# A nanobody against an actinomycete CBS domain protein

The target was a CBS domain protein from Actinomycetes: MKRRVRDVMTRDVVMVSVDSTLVAAARQMREHDIGDVFVLEDGRLFGVLTDRDIVVRAVARGLSPDVVTAGDICSRKLVTVSADDGEWYAVELMRLHTVRRLPVLDRERPVGVLSLGDLAIDLDRDSALATISAAPPNT

The starting binder was a 116-residue nanobody: QVQLVESGGGLVQPRGSLRLSCAASGFTVSPSLMSWYRQAPGKEREMVSTISARGGRTNYSDSVKGRFTISRDNAKNTVYLHMNSLKPEDTAVYYCNAMYWDIDPWGQGTQVTVSS

Predicted complex (target, then binder):
Amino acid sequence: MKRRVRDVMTRDVVMVSVDSTLVAAARQMREHDIGDVFVLEDGRLFGVLTDRDIVVRAVARGLSPDVVTAGDICSRKLVTVSADDGEWYAVELMRLHTVRRLPVLDRERPVGVLSLGDLAIDLDRDSALATISAAPPNT
Amino acid sequence: QVQLVESGGGLVQPRGSLRLSCAASGFTVSPSLMSWYRQAPGKEREMVSTISARGGRTNYSDSVKGRFTISRDNAKNTVYLHMNSLKPEDTAVYYCNAMYWDIDPWGQGTQVTVSS
């Protein structure tokens, strides 16, 4: 299939400011049941912060999560995809860089996130169509 | 090569002062959270002070608060720790650290000895 990232991505993304404390970021991870958040500076994608970053780069080093911010410790080497890129290109990037989520940009602005779950649902759609008596999707 | 080099340590009398310097090469300190740690013999390395990249926010361990001041000079690519009212328990090797993306370099350390 020739689907674009914009056609399969999640538009409701969890983002925090570069000035958000690690506690505030961790609360977002808990509330949304996710292991990473995107970090923004002035509306632009600045980096990615993971729960592992909080544990290994802050807590394990004696840094206070009440004071240290997402901007201080997030990963700034980002792998991103354009909303206009093909779905298979995004799959290749995830495999090559060993990432489960990609920020989706449109003219350098974040417009969504593409996850392995989003791609699995799209790929499974063709399999579900081949199954007679399949229960209606309830995603 | 990414490197941090500390200097300014030495022997000082109680209630004395020292200024440590941490010079960076191979990268710029301005986008990094910079920290000072220390390790006394037989003890674990502990955080002393941090200074954020943005806004110049500083943090200090309770044991040094009010006595030590961290600062940075981005034009000189250097971070400082001004230590006042030194006590024998401040005796340690002091290390500089940067949160620079994936690298997180450490300096070699500088010895501070406060006689009693």

All structures and effects here came from computation, and none was confirmed experimentally. Numbering is sequential along each chain, without antibody conventions.

Initially, CDR3 faced the target's helical arginines: binder M99 packed against R57 and R61, and D104 formed salt bridges with both. Binder W101 lay against target R76 and K77 and made a backbone hydrogen bond to R57, while framework Y37 hydrogen-bonded to the target's R61 backbone. In CDR1, L33 rested on target V68 and D72. In CDR2, N59 met target V67, and R54 touched target V18 and paired with E41. Each variant was built on the best design so far, called the parent.

## Around the target's helical arginines

Our model suggested that L33F with N97Y greatly hindered recognition. Binder L33 had covered target V68 and D72, and CDR3's N97 had grazed target R61. The variant had no reliable pose, so crowding by the aromatic rings was only a guess.

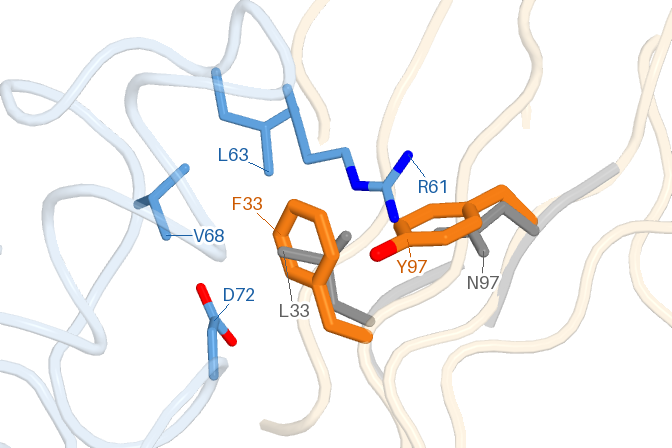
L33F and N97Y near target R61, V68 and D72, with old side chains gray, new ones orange and target residues blue. These views use one predicted model apiece and draw its polar contacts as dashes; a bond that most other predictions lack is treated as absent in the text.

Introduced together into CDR3, M99F and Y100D were a predicted improvement for binding. F99 kept methionine's contacts with target R57 and R61 and added I73, a plausible hydrophobic partner for its ring. D100 made no stable contact where tyrosine had brushed target R57. Binder W101 gained target S75 but lost its backbone hydrogen bond, and the binder's L33 and D104 released V68 and R57, respectively. Both substitutions were carried forward.

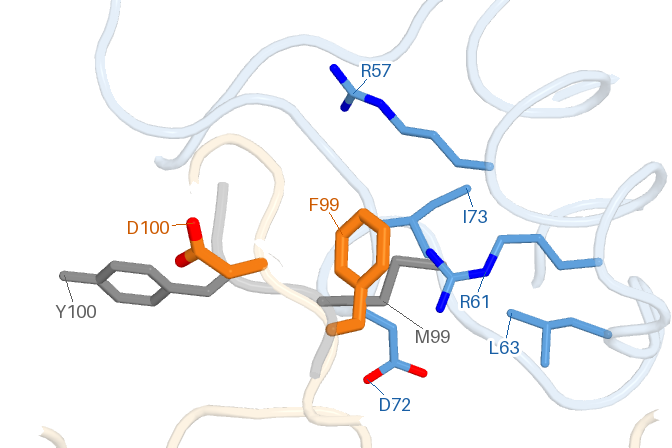
M99F and Y100D near target R57, R61 and I73.

With L33N and D104A in place, the binder was predicted to fall far below the parent. Binder L33 had packed on target D72, and D104 had paired with target R61. No dependable pose emerged; losing either the hydrophobic side chain or the charge could have been responsible.

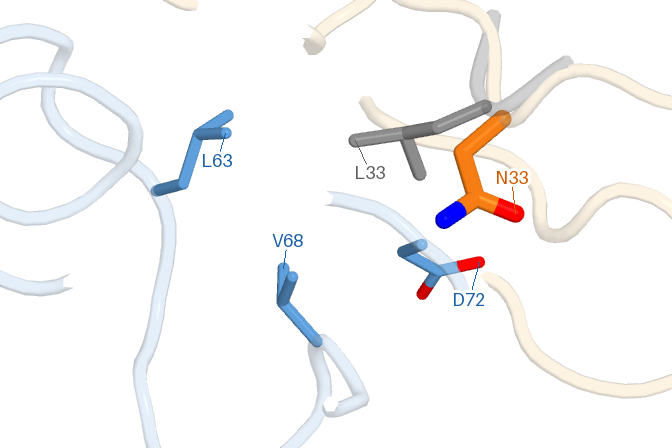
L33N, overlaid on the parent's pose, near target L63, V68 and D72.

The model suggested that N59F with N97Q sharply impaired recognition. In the parent, binder N59 lay against target V67 and N97 hydrogen-bonded to target R61. Both replacements were larger and may have fitted poorly, but the variant could not be placed reliably.

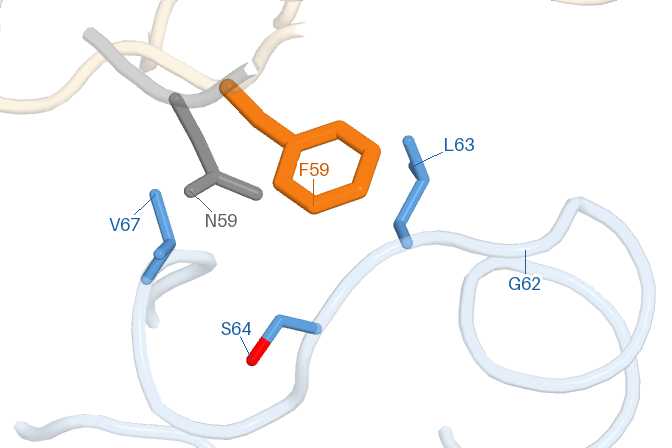
N59F beside target L63, S64 and V67.

Introduced together, T58D and N97E were a large predicted setback, again leaving the pose uncertain. CDR2's T58 had only skimmed target V67. Glutamate might have been expected to suit target R61, yet it is longer than the hydrogen-bonding N97. Every replacement of N97 had fared badly, though always alongside another substitution.

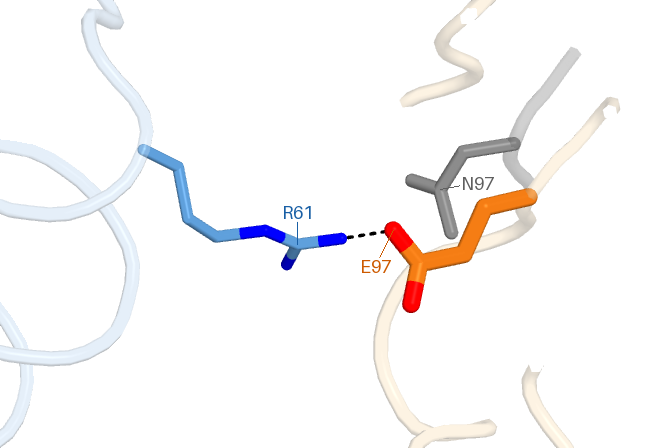
N97E beside target R61.

## CDR2 and the target's V67–K77 stretch

With S52T and G55K in CDR2, the binder appeared in the model to outbind the parent. Serine had scarcely reached target D72, whereas T52 packed on target V67, plausibly through its added methyl group. K55 lightly touched the target's acidic D19, where glycine had made no stable contact. Binder A53 gained a backbone hydrogen bond to target D72 and T50 met target L63, while F99 and W101 let go of R61 and S75, respectively. This became the parent.

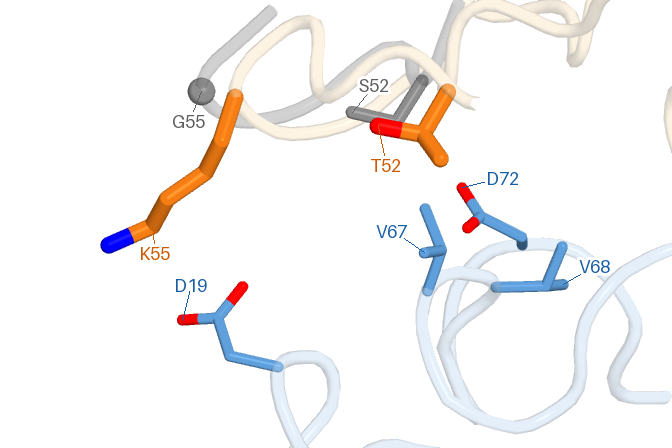
S52T and G55K near target D19, V67 and D72.

Our model suggested that A53R with W101R strongly hindered recognition. Binder R53 kept the backbone hydrogen bond to target D72 and added packing there. Tryptophan had lain against target R76 and K77; R101 retained only R76, with possible repulsion between their positive charges.

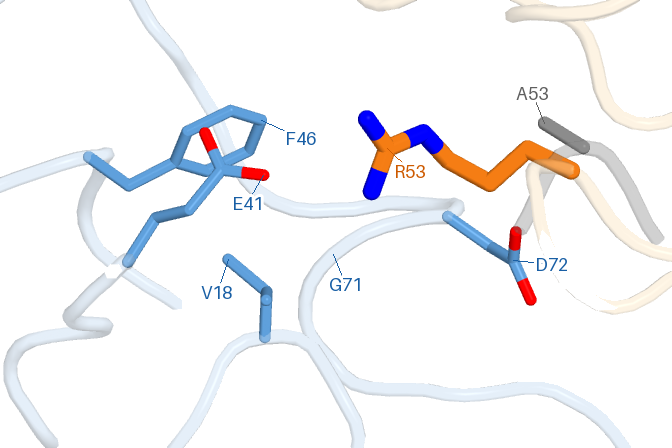
A53R near target E41, F46, G71 and D72.

Introduced into the same parent, T28S with A53R was a predicted setback. CDR1 position 28 made no lasting contact with either side chain, and R53 again packed on target D72 with the backbone bond intact. Binder W101 lost target K77, which paired with binder D102 instead. These contacts did not clearly explain the decline.

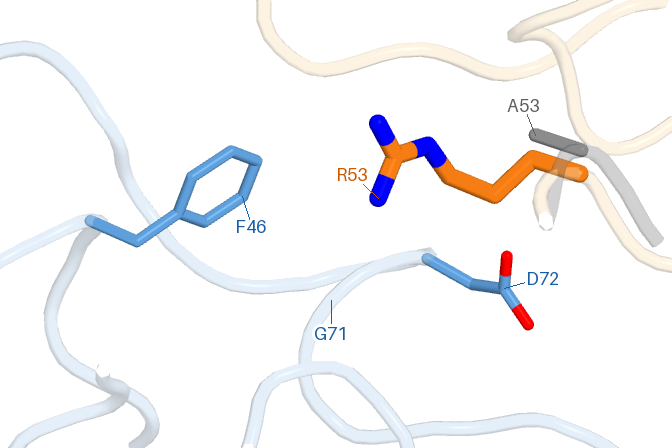
A53R beside target F46, G71 and D72.

With T28S and W101R in place, the binder was expected to underperform the parent. Position 28 stayed disengaged, and binder L33 picked up target L63. R101 again lost target K77 and sat near the like-charged R76, making it the likelier cause, although T28S was never tested alone.

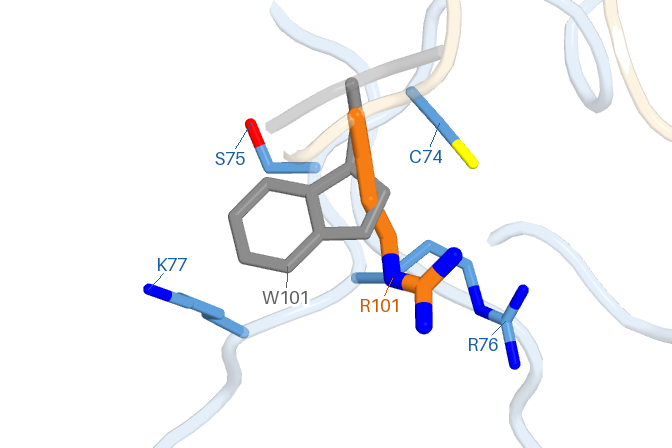
W101R near target S75, R76 and K77.

The model suggested that W101D with D104E hindered recognition. Binder D101 kept tryptophan's contacts with target R76 and K77 and hydrogen-bonded to the R76 backbone. E104 preserved the salt bridge to target R61 and added packing, while binder L33 reached target L63. The contacts looked favorable and left the result unexplained, though aspartate offers far less surface than tryptophan.

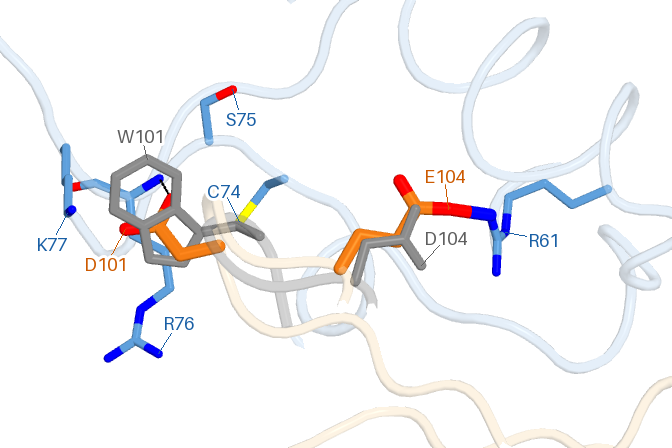
W101D and D104E near target R61, R76 and K77.

## The hydrophobic contacts and their surrounding loops

Introduced together, L33G and F99G were a severe predicted setback. Binder L33 had rested on target V68, and F99 on target R57 and I73. Glycine removed both side chains, probably hollowing out the interface and loosening the loops, and no credible pose remained.

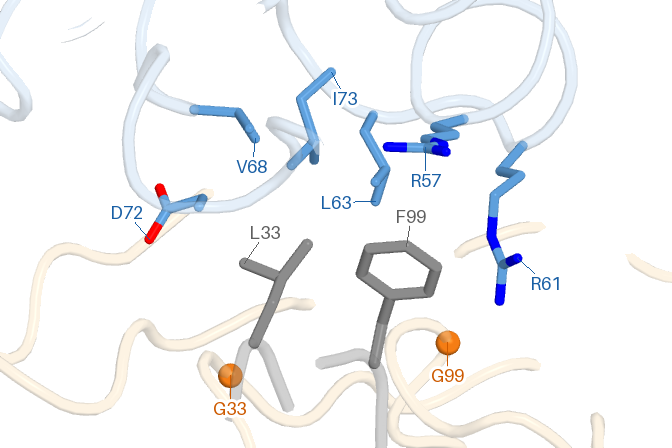
F99G and L33G, overlaid on the parent's pose, near target R57, V68 and I73.

With P31D in CDR1 and R57T in CDR2, the binder was predicted to outbind the parent. Neither residue at 31 held a stable contact. The binder's R57 had grazed target T21 and V67, whereas the compact T57 packed on V67. Binder R54 left target V18 and gained a hydrogen bond to the G71 backbone and a salt bridge with D72, while binder Y37 and T50 lost packing on R61 and L63, respectively. A better-seated CDR2 may have explained the gain, and both substitutions were kept.

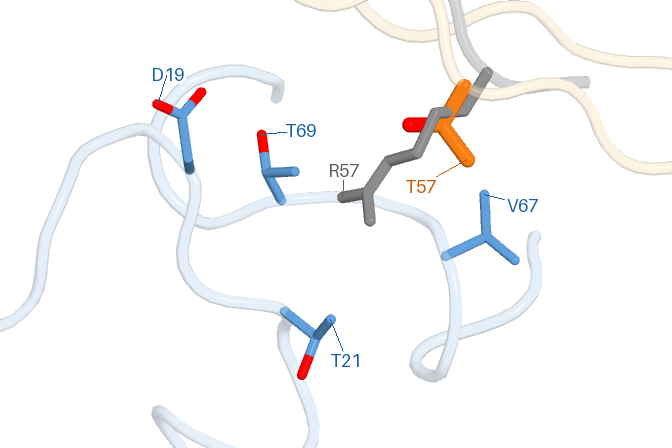
R57T near target T21, V67 and T69.

## The surface from target G71 to K77

Our model suggested that R54G with D100Y hindered recognition. Glycine gave up binder R54's contacts with target G71 and D72, and Y100 lost aspartate's faint touch on D72. Binder K55 also left target D19. New contacts from binder D102 to target S75 and the R76 and K77 backbones apparently did not compensate.

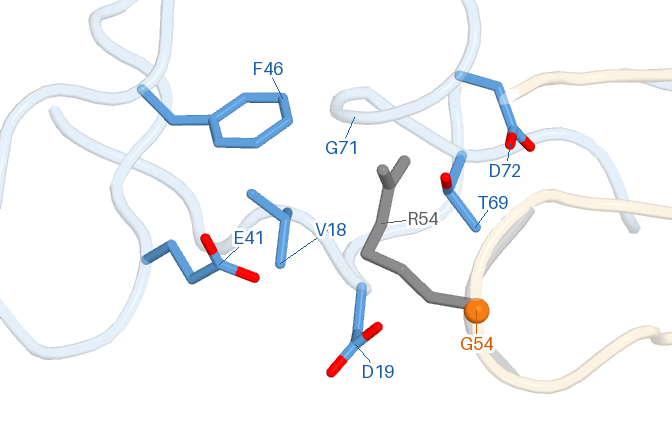
R54G near target D19, G71 and D72.

Introduced together, D100Y and W101R were a roughly neutral change for predicted binding. Y100 again made no stable contact. Tryptophan had spanned target S75, R76 and K77, while R101 touched only the like-charged R76. Binder R54 traded its hydrogen bond to target G71 for packing on V18, a salt bridge with D19 and a hydrogen bond to T69, perhaps offsetting the loss. The parent was retained.

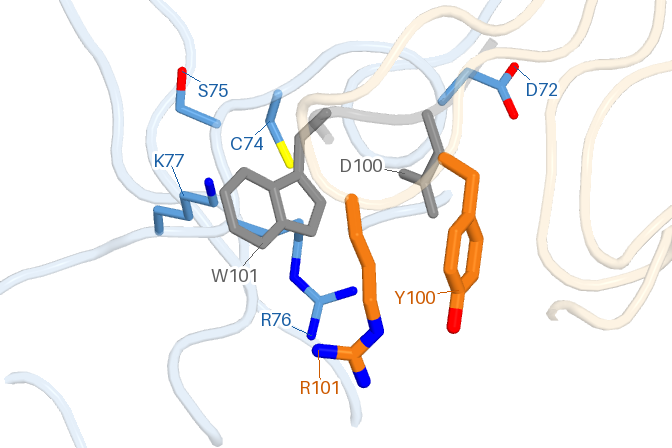
W101R and D100Y near target D72, S75, R76 and K77.

With A53R and W101R in this newer parent, the binder was predicted to do worse. Beyond its backbone bond to target D72, R53 packed on F46, G71 and D72 and paired with E41, but approached the positive R76. R101 left target R76 and K77, lying against S75 and the like-charged R57. Binder R54 lost its bonds to target G71 and D72, suggesting that the adjacent arginines competed.

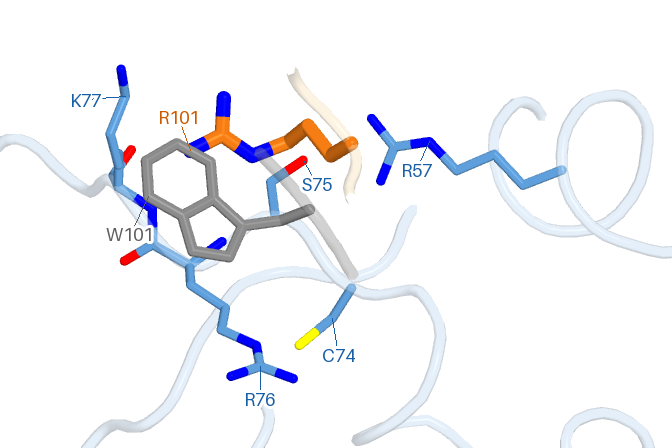
W101R near target R57, S75, R76 and K77.

The model suggested that A53R with R54G left recognition about unchanged. G54 lost arginine's contacts with target G71 and D72, but R53 packed on both and on F46, keeping its backbone hydrogen bond. One arginine seemed able to stand in for the other, and the parent stayed.

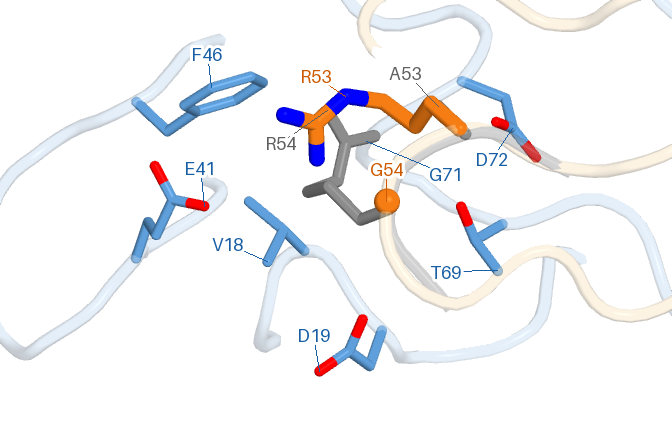
A53R and R54G near target F46, G71 and D72.

## What the target wanted from a binder

The best design carried P31D, S52T, G55K, R57T, M99F and Y100D. It had a confidently modelled interface and was predicted to bind far better than the start: QVQLVESGGGLVQPRGSLRLSCAASGFTVSDSLMSWYRQAPGKEREMVSTITARKGTTNYSDSVKGRFTISRDNAKNTVYLHMNSLKPEDTAVYYCNAFDWDIDPWGQGTQVTVSS

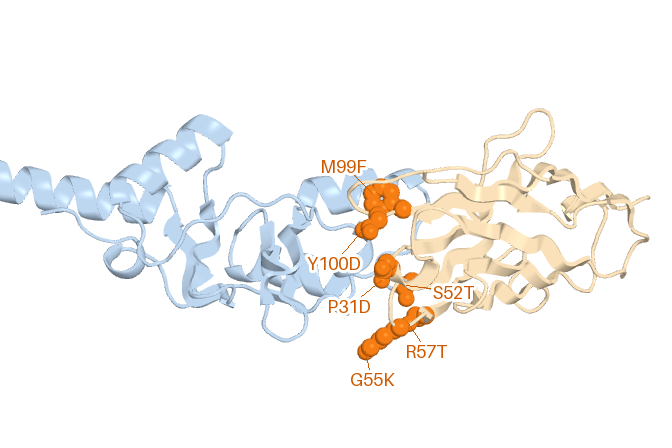
The final complex, with the target pale blue, the binder pale orange and substituted side chains as orange spheres.

Because substitutions came in pairs, individual roles remained inferences. The predictions favored hydrophobic side chains at binder 33 and 99: leucine against target V68 and D72, and phenylalanine against target R57, R61 and I73. Target R61 also took hydrogen bonds from binder Y37 and N97 and a salt bridge from D104. Tryptophan at binder 101 suited the target's S75–K77 loop; variants with arginine or aspartate there at best matched their parent.

In CDR2, the predictions favored small side chains around target V67, supplied by T52, T57 and N59, with K55 beside target D19. Target D72 accepted a backbone hydrogen bond from binder 53, and the G71–D72 site suited one arginine, at binder 54 or 53. The predictions argued against arginines at both positions, against stripping the side chains from 33 and 99, and, less directly, against replacing L33 or enlarging N97.